The binder covers a long helix of its target, a rhodanese domain-containing protein from the FCB group, where leucines and isoleucines run between charged residues. Beside that helix lie a loop rich in prolines and acidic residues and a largely acidic face of the folded domain.

Target sequence: MKSREDLLSAARETIREMSVEEVKVYLDGGNTPALVDIRGLDEWERGHLEGAIHIPRGQLEAEVEEKVPNKGDEVIVYCAGGVRSLLGAVSMQELGYENLISMAGGFGDWEDSHCPFVQPPAPEEDEGPLNEERLTDEIAHLEELIAQKKAKLEAAE

Starting minibinder, 84 residues: MSREWDEEVIESFNRILRLLRKRSRREYYEYRAGYEAAMRLLEAKGGDEELLEEISEAMVKAAKARRPSLFARAVARLRRRVFR

Computed backbone of the complex, before any changes:
Amino acid sequence: MKSREDLLSAARETIREMSVEEVKVYLDGGNTPALVDIRGLDEWERGHLEGAIHIPRGQLEAEVEEKVPNKGDEVIVYCAGGVRSLLGAVSMQELGYENLISMAGGFGDWEDSHCPFVQPPAPEEDEGPLNEERLTDEIAHLEELIAQKKAKLEAAE
Amino acid sequence: MSREWDEEVIESFNRILRLLRKRSRREYYEYRAGYEAAMRLLEAKGGDEELLEEISEAMVKAAKARRPSLFARAVARLRRRVFR
């Protein structure tokens, strides 16, 4: 039977890893690998490497050939901590990607090392001040619902 | 949960979350994490109406203060009380 550690050990035999510092130096040297972020949307929106291509892990096998069409390209795959990306890179290797690197330590170590990252633009606001007024009104409506329930609970006691 | 009041409260939560998403995606995700924890807690308690009231008050307080972490913390405190 295979454990998680057995899978990781096998992955490390065929997938190159680079530390966050090594990736930083590599990118600063002017190299332009494809950067594939396999984290969830929430993680991506809180920050990701500049130029990264977002393909959540659960969609990786379905989407990567469209988003990284040249299987000879150098690809750095990363996640939050370096585990999902190592296993994701194995899946990409099975799809024929020839030059795969997993970033050890992931985006967590990237942040901890104070390396630069970007965020997607905030969603376009429909109405700035009007949106705040609508939010205020909805909060007041919820307060009214709470007051109604409190009154009914007190009457029933 | 009672169908009429509990449904209106849940719908009000969702309207608030949609508006928060338009204001700040970061705040939205923090509120949504608290909301998901709250819904799991309500499910475990069979839709306890007093618990839903307490969760709703925590949401209002956090939203008025613009401190989304207050909501998640309040839900965590309620969970610890419920399952101590």

All structures here are modeled, so every effect on binding is a prediction rather than a measurement. Each variant is compared with the reference, the best design so far. Residues belong to the binder unless marked as the target's.

## Variant 1

Tyrosine in place of Arg25, with leucine in place of both Glu50 and Arg66, is predicted to bind more weakly. In the reference, Arg25 forms a salt bridge with target Glu45, which tyrosine cannot do. The variant has no reliable pose, so that explanation is tentative.

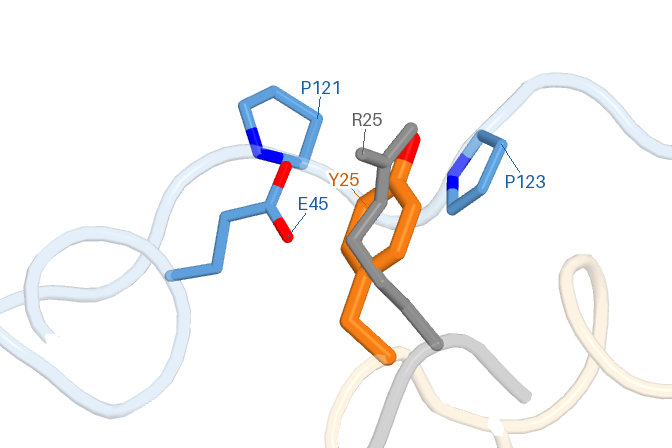
Tyrosine (orange) in place of Arg25 (gray), overlaid on the reference pose near target Glu45, Pro121 and Pro123 (blue). Here and below, any dashes link polar atoms that lie close in one sampled model; the description keeps to bonds found in a majority of the models.

## Variant 2

With asparagine in place of Phe13, threonine in place of Ile16 and proline in place of Leu19, predicted binding is much weaker. The original side chains cover target Leu135, Ile139 and Leu142. The new pose is uncertain, but polar groups probably suit this oily stripe poorly, and proline may distort the binder's first helix.

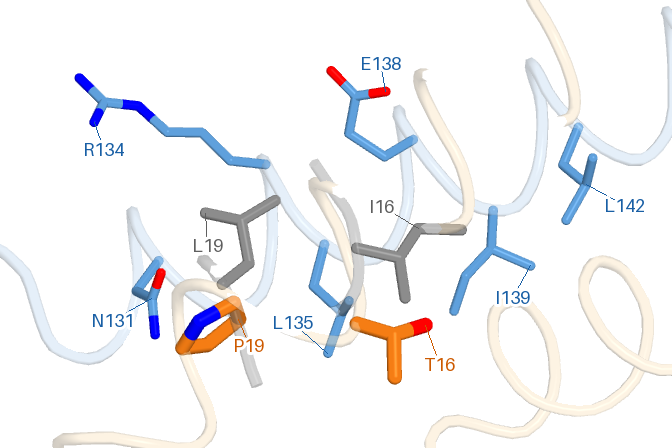
Proline and threonine in place of Leu19 and Ile16, overlaid on the reference pose near target Leu135, Ile139 and Leu142.

## Variant 3

Glutamate in place of Trp5 and phenylalanine in place of Arg25 weaken predicted binding. They remove a ring that rests on target Lys149 and the charge that pairs with target Glu45. Without a dependable pose, neither loss can be singled out.

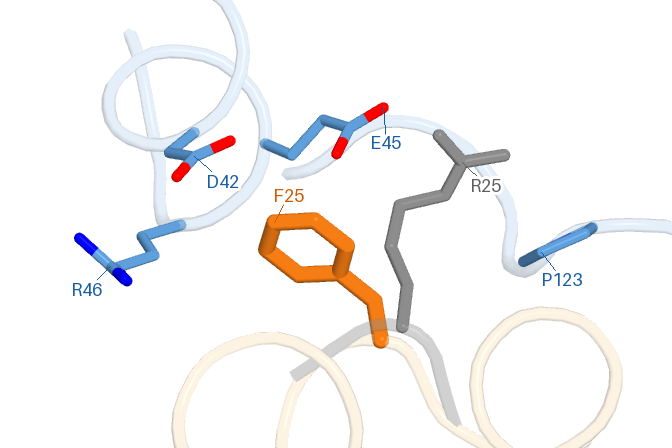
Phenylalanine in place of Arg25, overlaid on the reference pose near target Asp42 and Glu45.

## Variant 4

This variant has alanine in place of Glu8, phenylalanine in place of Ile16 and histidine in place of Arg25, and is predicted to bind more weakly. Its placement is unclear. Phenylalanine may crowd target Leu142, while the other swaps may give up contacts with target Leu145 and Glu45.

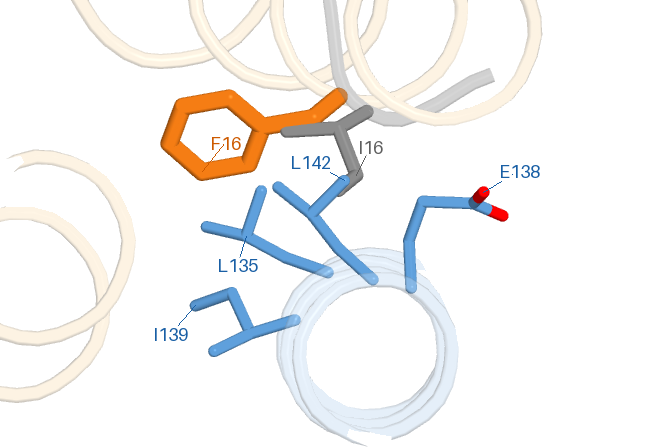
Phenylalanine in place of Ile16, with target Glu138, Ile139 and Leu142.

## Variant 5

With tyrosine in place of Arg21 and leucine in place of Ala63, the design is predicted to bind much more tightly and becomes the reference. Tyr21 lies against target Pro123, which arginine only grazed, and Leu63 offers target Ile139 a larger nonpolar side chain. Arg18 and Lys22 also gain contacts with the target's acidic loop. Aromatic rings pack well on proline, but either swap could account for the gain.

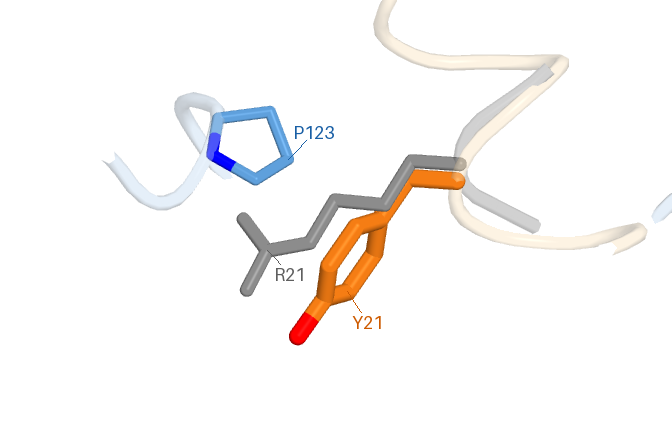
Tyrosine in place of Arg21 beside target Pro123, with the old binder overlaid on the new pose.

## Variant 6

Phenylalanine in place of Ile16, together with tryptophan in place of Arg18, is predicted to bind much more weakly. In the reference, Ile16 sits against target Glu138 and Leu142, and Arg18 along target Glu124 and Asp126. No trustworthy pose emerges, though excess bulk and lost positive charge are plausible causes.

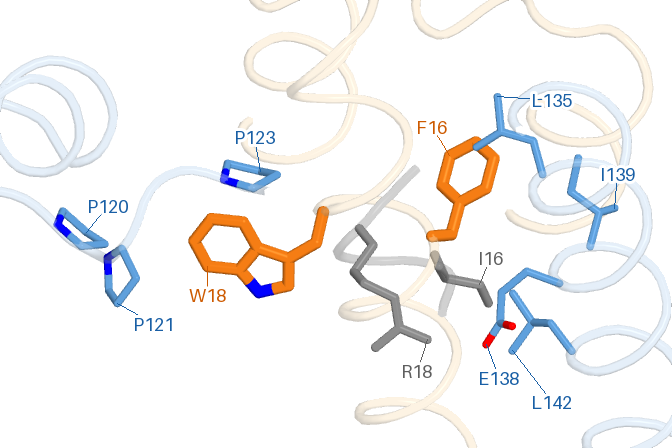
Tryptophan and phenylalanine in place of Arg18 and Ile16, with target Pro123, Glu138 and Leu142.

## Variant 7

Glutamate in place of Trp5 and glutamine in place of Arg23 leave predicted binding about the same, and the reference stands. Position 5 trades contacts with target Leu145 and Lys149 for a salt bridge to target Lys152, while Asp6 pairs with target Lys149. Gln23 loses the bridge to target Glu132, so gains and losses may cancel.

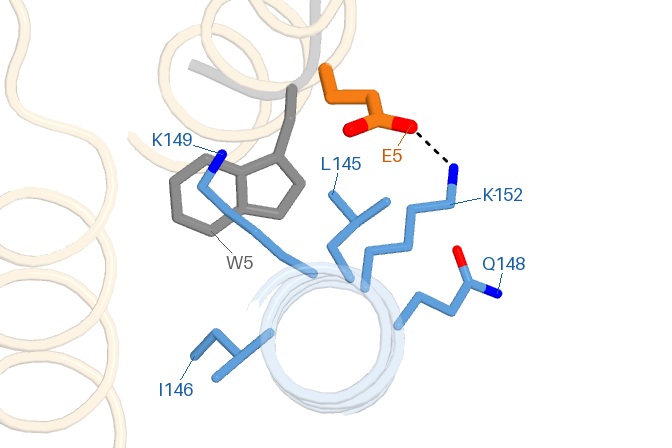
Glutamate in place of Trp5, with target Leu145, Lys149 and Lys152.

## Variant 8

Aspartate in place of both Met1 and Trp5, plus tyrosine in place of Arg32, is predicted to bind more tightly. All three swaps join the reference. Asp5 and Asp6 pair with target Lys152 and Lys149, this time with Arg23 intact. Tyr32 covers target Pro120 as well as Pro121, which arginine already touched. Either region may contribute, whereas position 1 makes no lasting contact before or after.

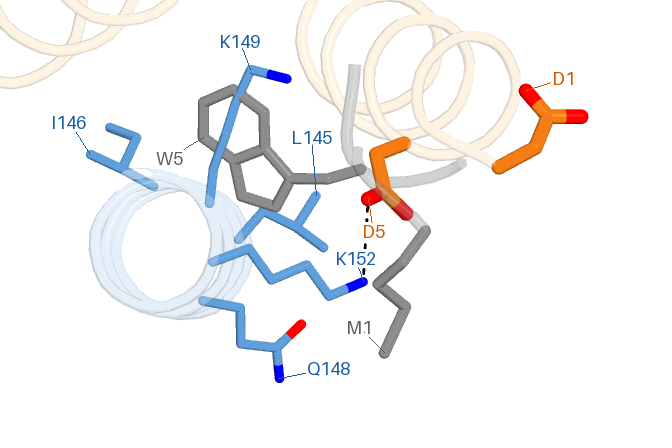
Aspartate in place of Trp5 and Met1, with target Leu145, Lys149 and Lys152.

## Variant 9

With tyrosine in place of Lys64 and phenylalanine in place of Ser69, predicted binding is essentially unchanged, and neither is kept. Tyr64 still touches target Ile139 and replaces a salt bridge to target Glu143 with a hydrogen bond. Phe69 loses a hydrogen bond to target Glu66 but reaches target Lys67. Added packing may offset weaker polar contacts.

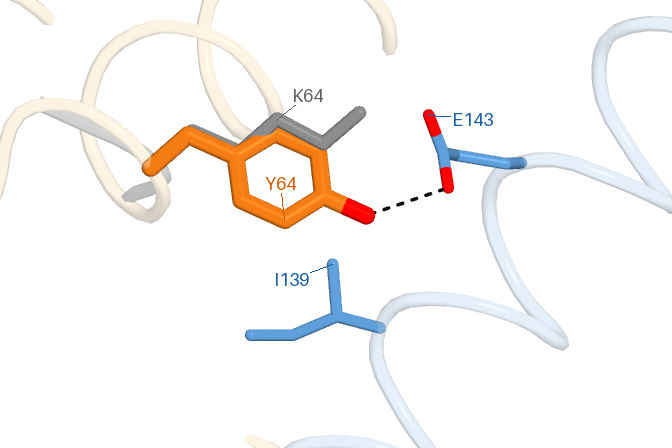
Tyrosine in place of Lys64, with target Ile139 and Glu143.

## Variant 10

Methionine in place of Glu8 and leucine in place of Tyr28 sharply weaken predicted binding. The two positions still touch target Leu145 and Pro123, respectively, but leucine lacks the hydroxyl that bonds to the backbone of target Pro121. That loss may matter, as may the vanished bridge between Arg66 and target Glu132.

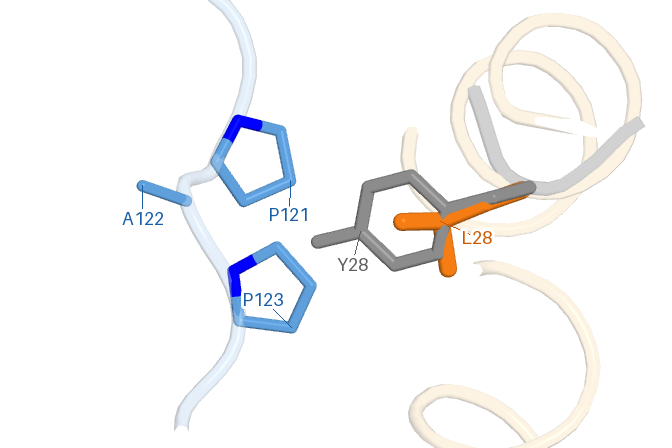
Leucine in place of Tyr28, with target Pro121, Ala122 and Pro123.

## Variant 11

A design with glutamine in place of Glu30 and serine in place of Glu57 is predicted to bind more weakly. Salt bridges to target Lys67 and Lys150 give way to glancing contacts. Removing the repulsion between Glu30 and target Glu63 apparently does not compensate.

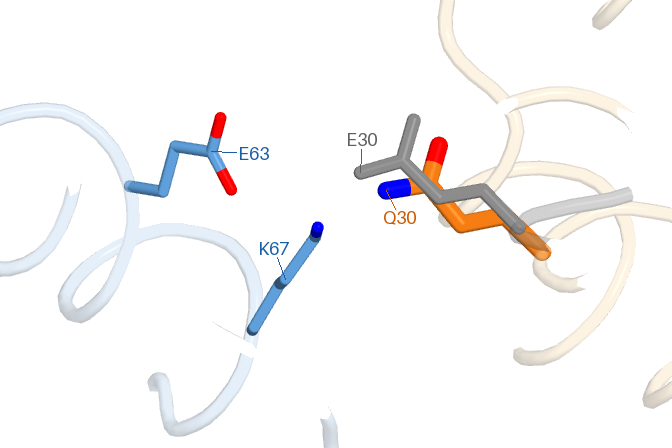
Glutamine in place of Glu30, with target Glu63 and Lys67.

## Variant 12

Asparagine in place of Leu19, paired with leucine in place of Arg25, is predicted to bind much more weakly. Asn19 puts a polar amide against target Leu130 and Leu135, probably a poorer match. Leu25 has no consistent partner, whereas arginine lay on target Leu41 and bridged target Asp42 and Glu45.

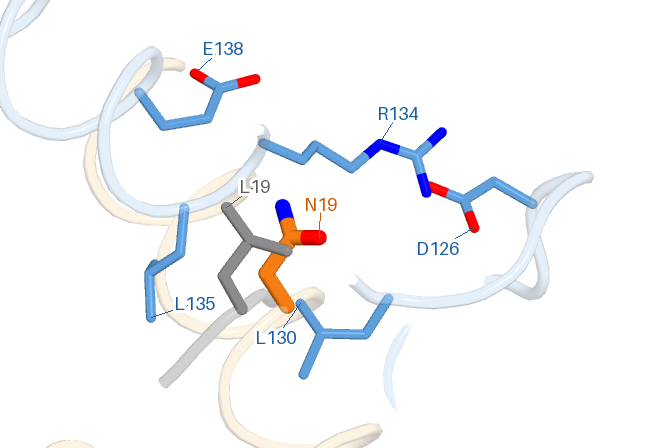
Asparagine in place of Leu19, with target Leu130, Arg134 and Leu135.

## Variant 13

Methionine in place of Leu19, glutamine in place of Arg26 and aspartate in place of Glu53 give weaker predicted binding. Met19 touches target Glu127 instead of Leu130, and Asp53 bridges target Lys149 instead of Lys150. Gln26 loses the bridge to target Glu63 and only brushes target Leu41 and Pro56, the clearest structural loss, though its effect is not isolated.

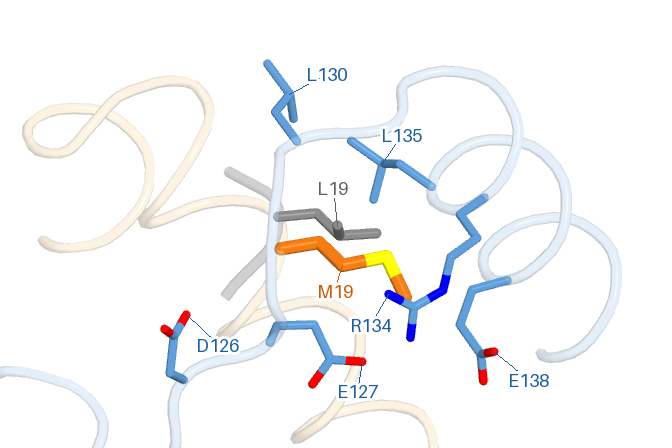
Methionine in place of Leu19, with target Glu127, Leu130 and Leu135.

## Variant 14

With glutamate in place of Arg15 and phenylalanine in place of Leu63, the binder is predicted to bind more weakly. Glu15 pairs with target Arg134 but forfeits the bridge to target Glu138 and sits near target Asp126, a like charge. Phe63 touches target Leu135 as well as Ile139, seemingly without making up the difference.

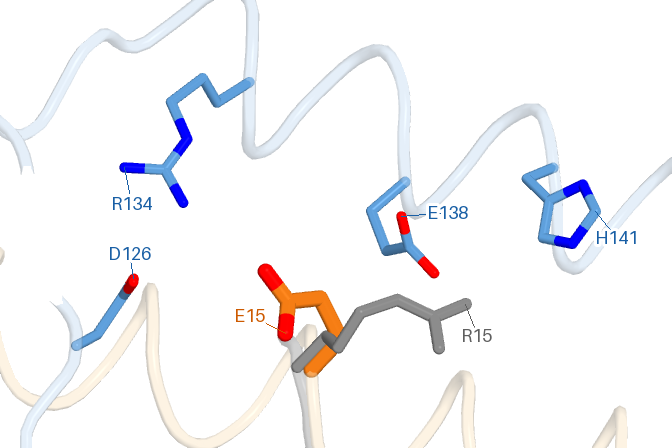
Glutamate in place of Arg15, with target Asp126, Arg134 and Glu138.

## Variant 15

Threonine in place of Arg18, tyrosine in place of Arg25 and histidine in place of Tyr29 greatly weaken predicted binding. Thr18 lets go of target Glu124, and Tyr25 keeps arginine's packing without its salt bridges. His29 turns to target His54, leaving the site formed by target Leu41, Trp44, Glu45 and Pro120. All three losses could contribute.

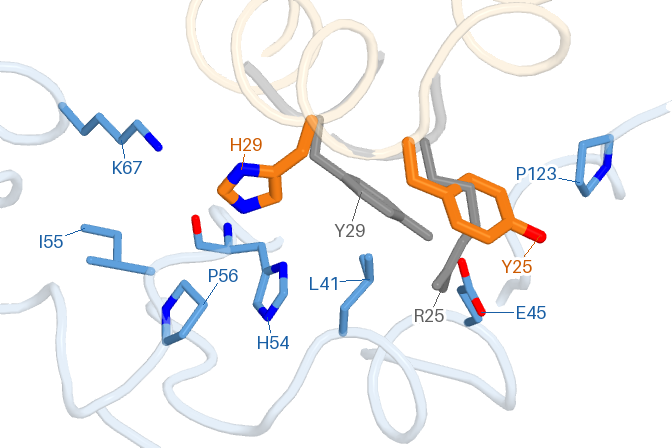
Histidine and tyrosine in place of Tyr29 and Arg25 near target Leu41, Glu45 and His54, with the old binder overlaid on the new pose.

## Variant 16

Carrying leucine in place of Arg25 and tryptophan in place of Glu53, this variant is predicted to bind much more weakly. Leu25 scarcely reaches target Glu45. Trp53 spreads across target Ile146, Lys149 and Lys150 but loses the bridge to the last of these. The extra packing seems unable to replace the charge pairs lost at both positions.

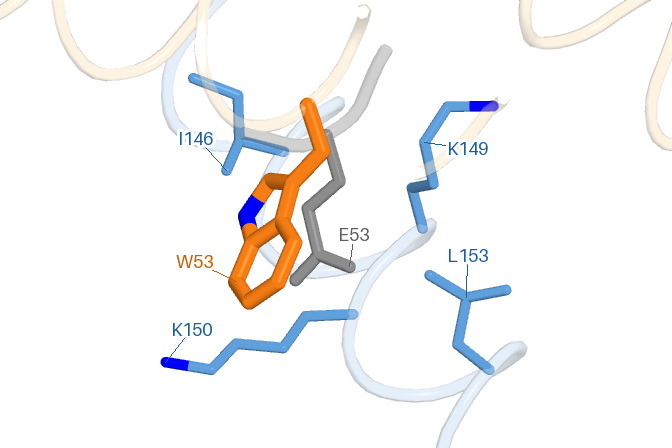
Tryptophan in place of Glu53, with target Ile146, Lys149 and Lys150.

## What the predictions favor

The best design is variant 8, predicted to bind much more tightly than the start. It carries Asp1, Asp5 and Tyr32, along with Tyr21 and Leu63 from variant 5.

Final sequence: DSREDDEEVIESFNRILRLLYKRSRREYYEYYAGYEAAMRLLEAKGGDEELLEEISEAMVKALKARRPSLFARAVARLRRRVFR

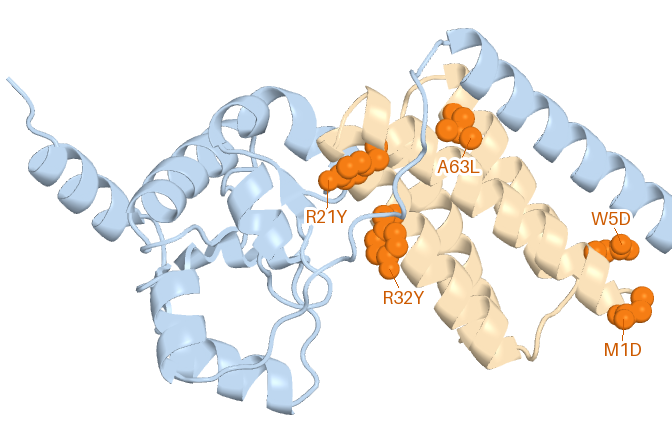
The final complex, with the target pale blue, the binder pale orange and side chains that differ from the start as orange spheres.

Along the target's long helix, the predictions favor nonpolar side chains at binder positions 9, 13, 16, 19, 60 and 63, bordered by complementary charges. Asp5, Asp6, Glu53 and Glu57 face the target's lysines, while Arg15, Arg23 and Lys64 face its glutamates.

On the target's loop, they favor tyrosines at binder positions 21, 28 and 32 against the prolines, with Arg18 and Lys22 beside the acidic stretch. On the folded domain, Arg25, Arg26 and Tyr29 combine packing with polar bonds.

The swaps to avoid are polar residues or proline on the nonpolar stripe, phenylalanine at position 16, and those that shed a salt bridge or tyrosine hydrogen bond without a replacement. These lessons come from combined swaps, and the most consistent is to keep Arg25: every variant lacking it is predicted to bind more weakly.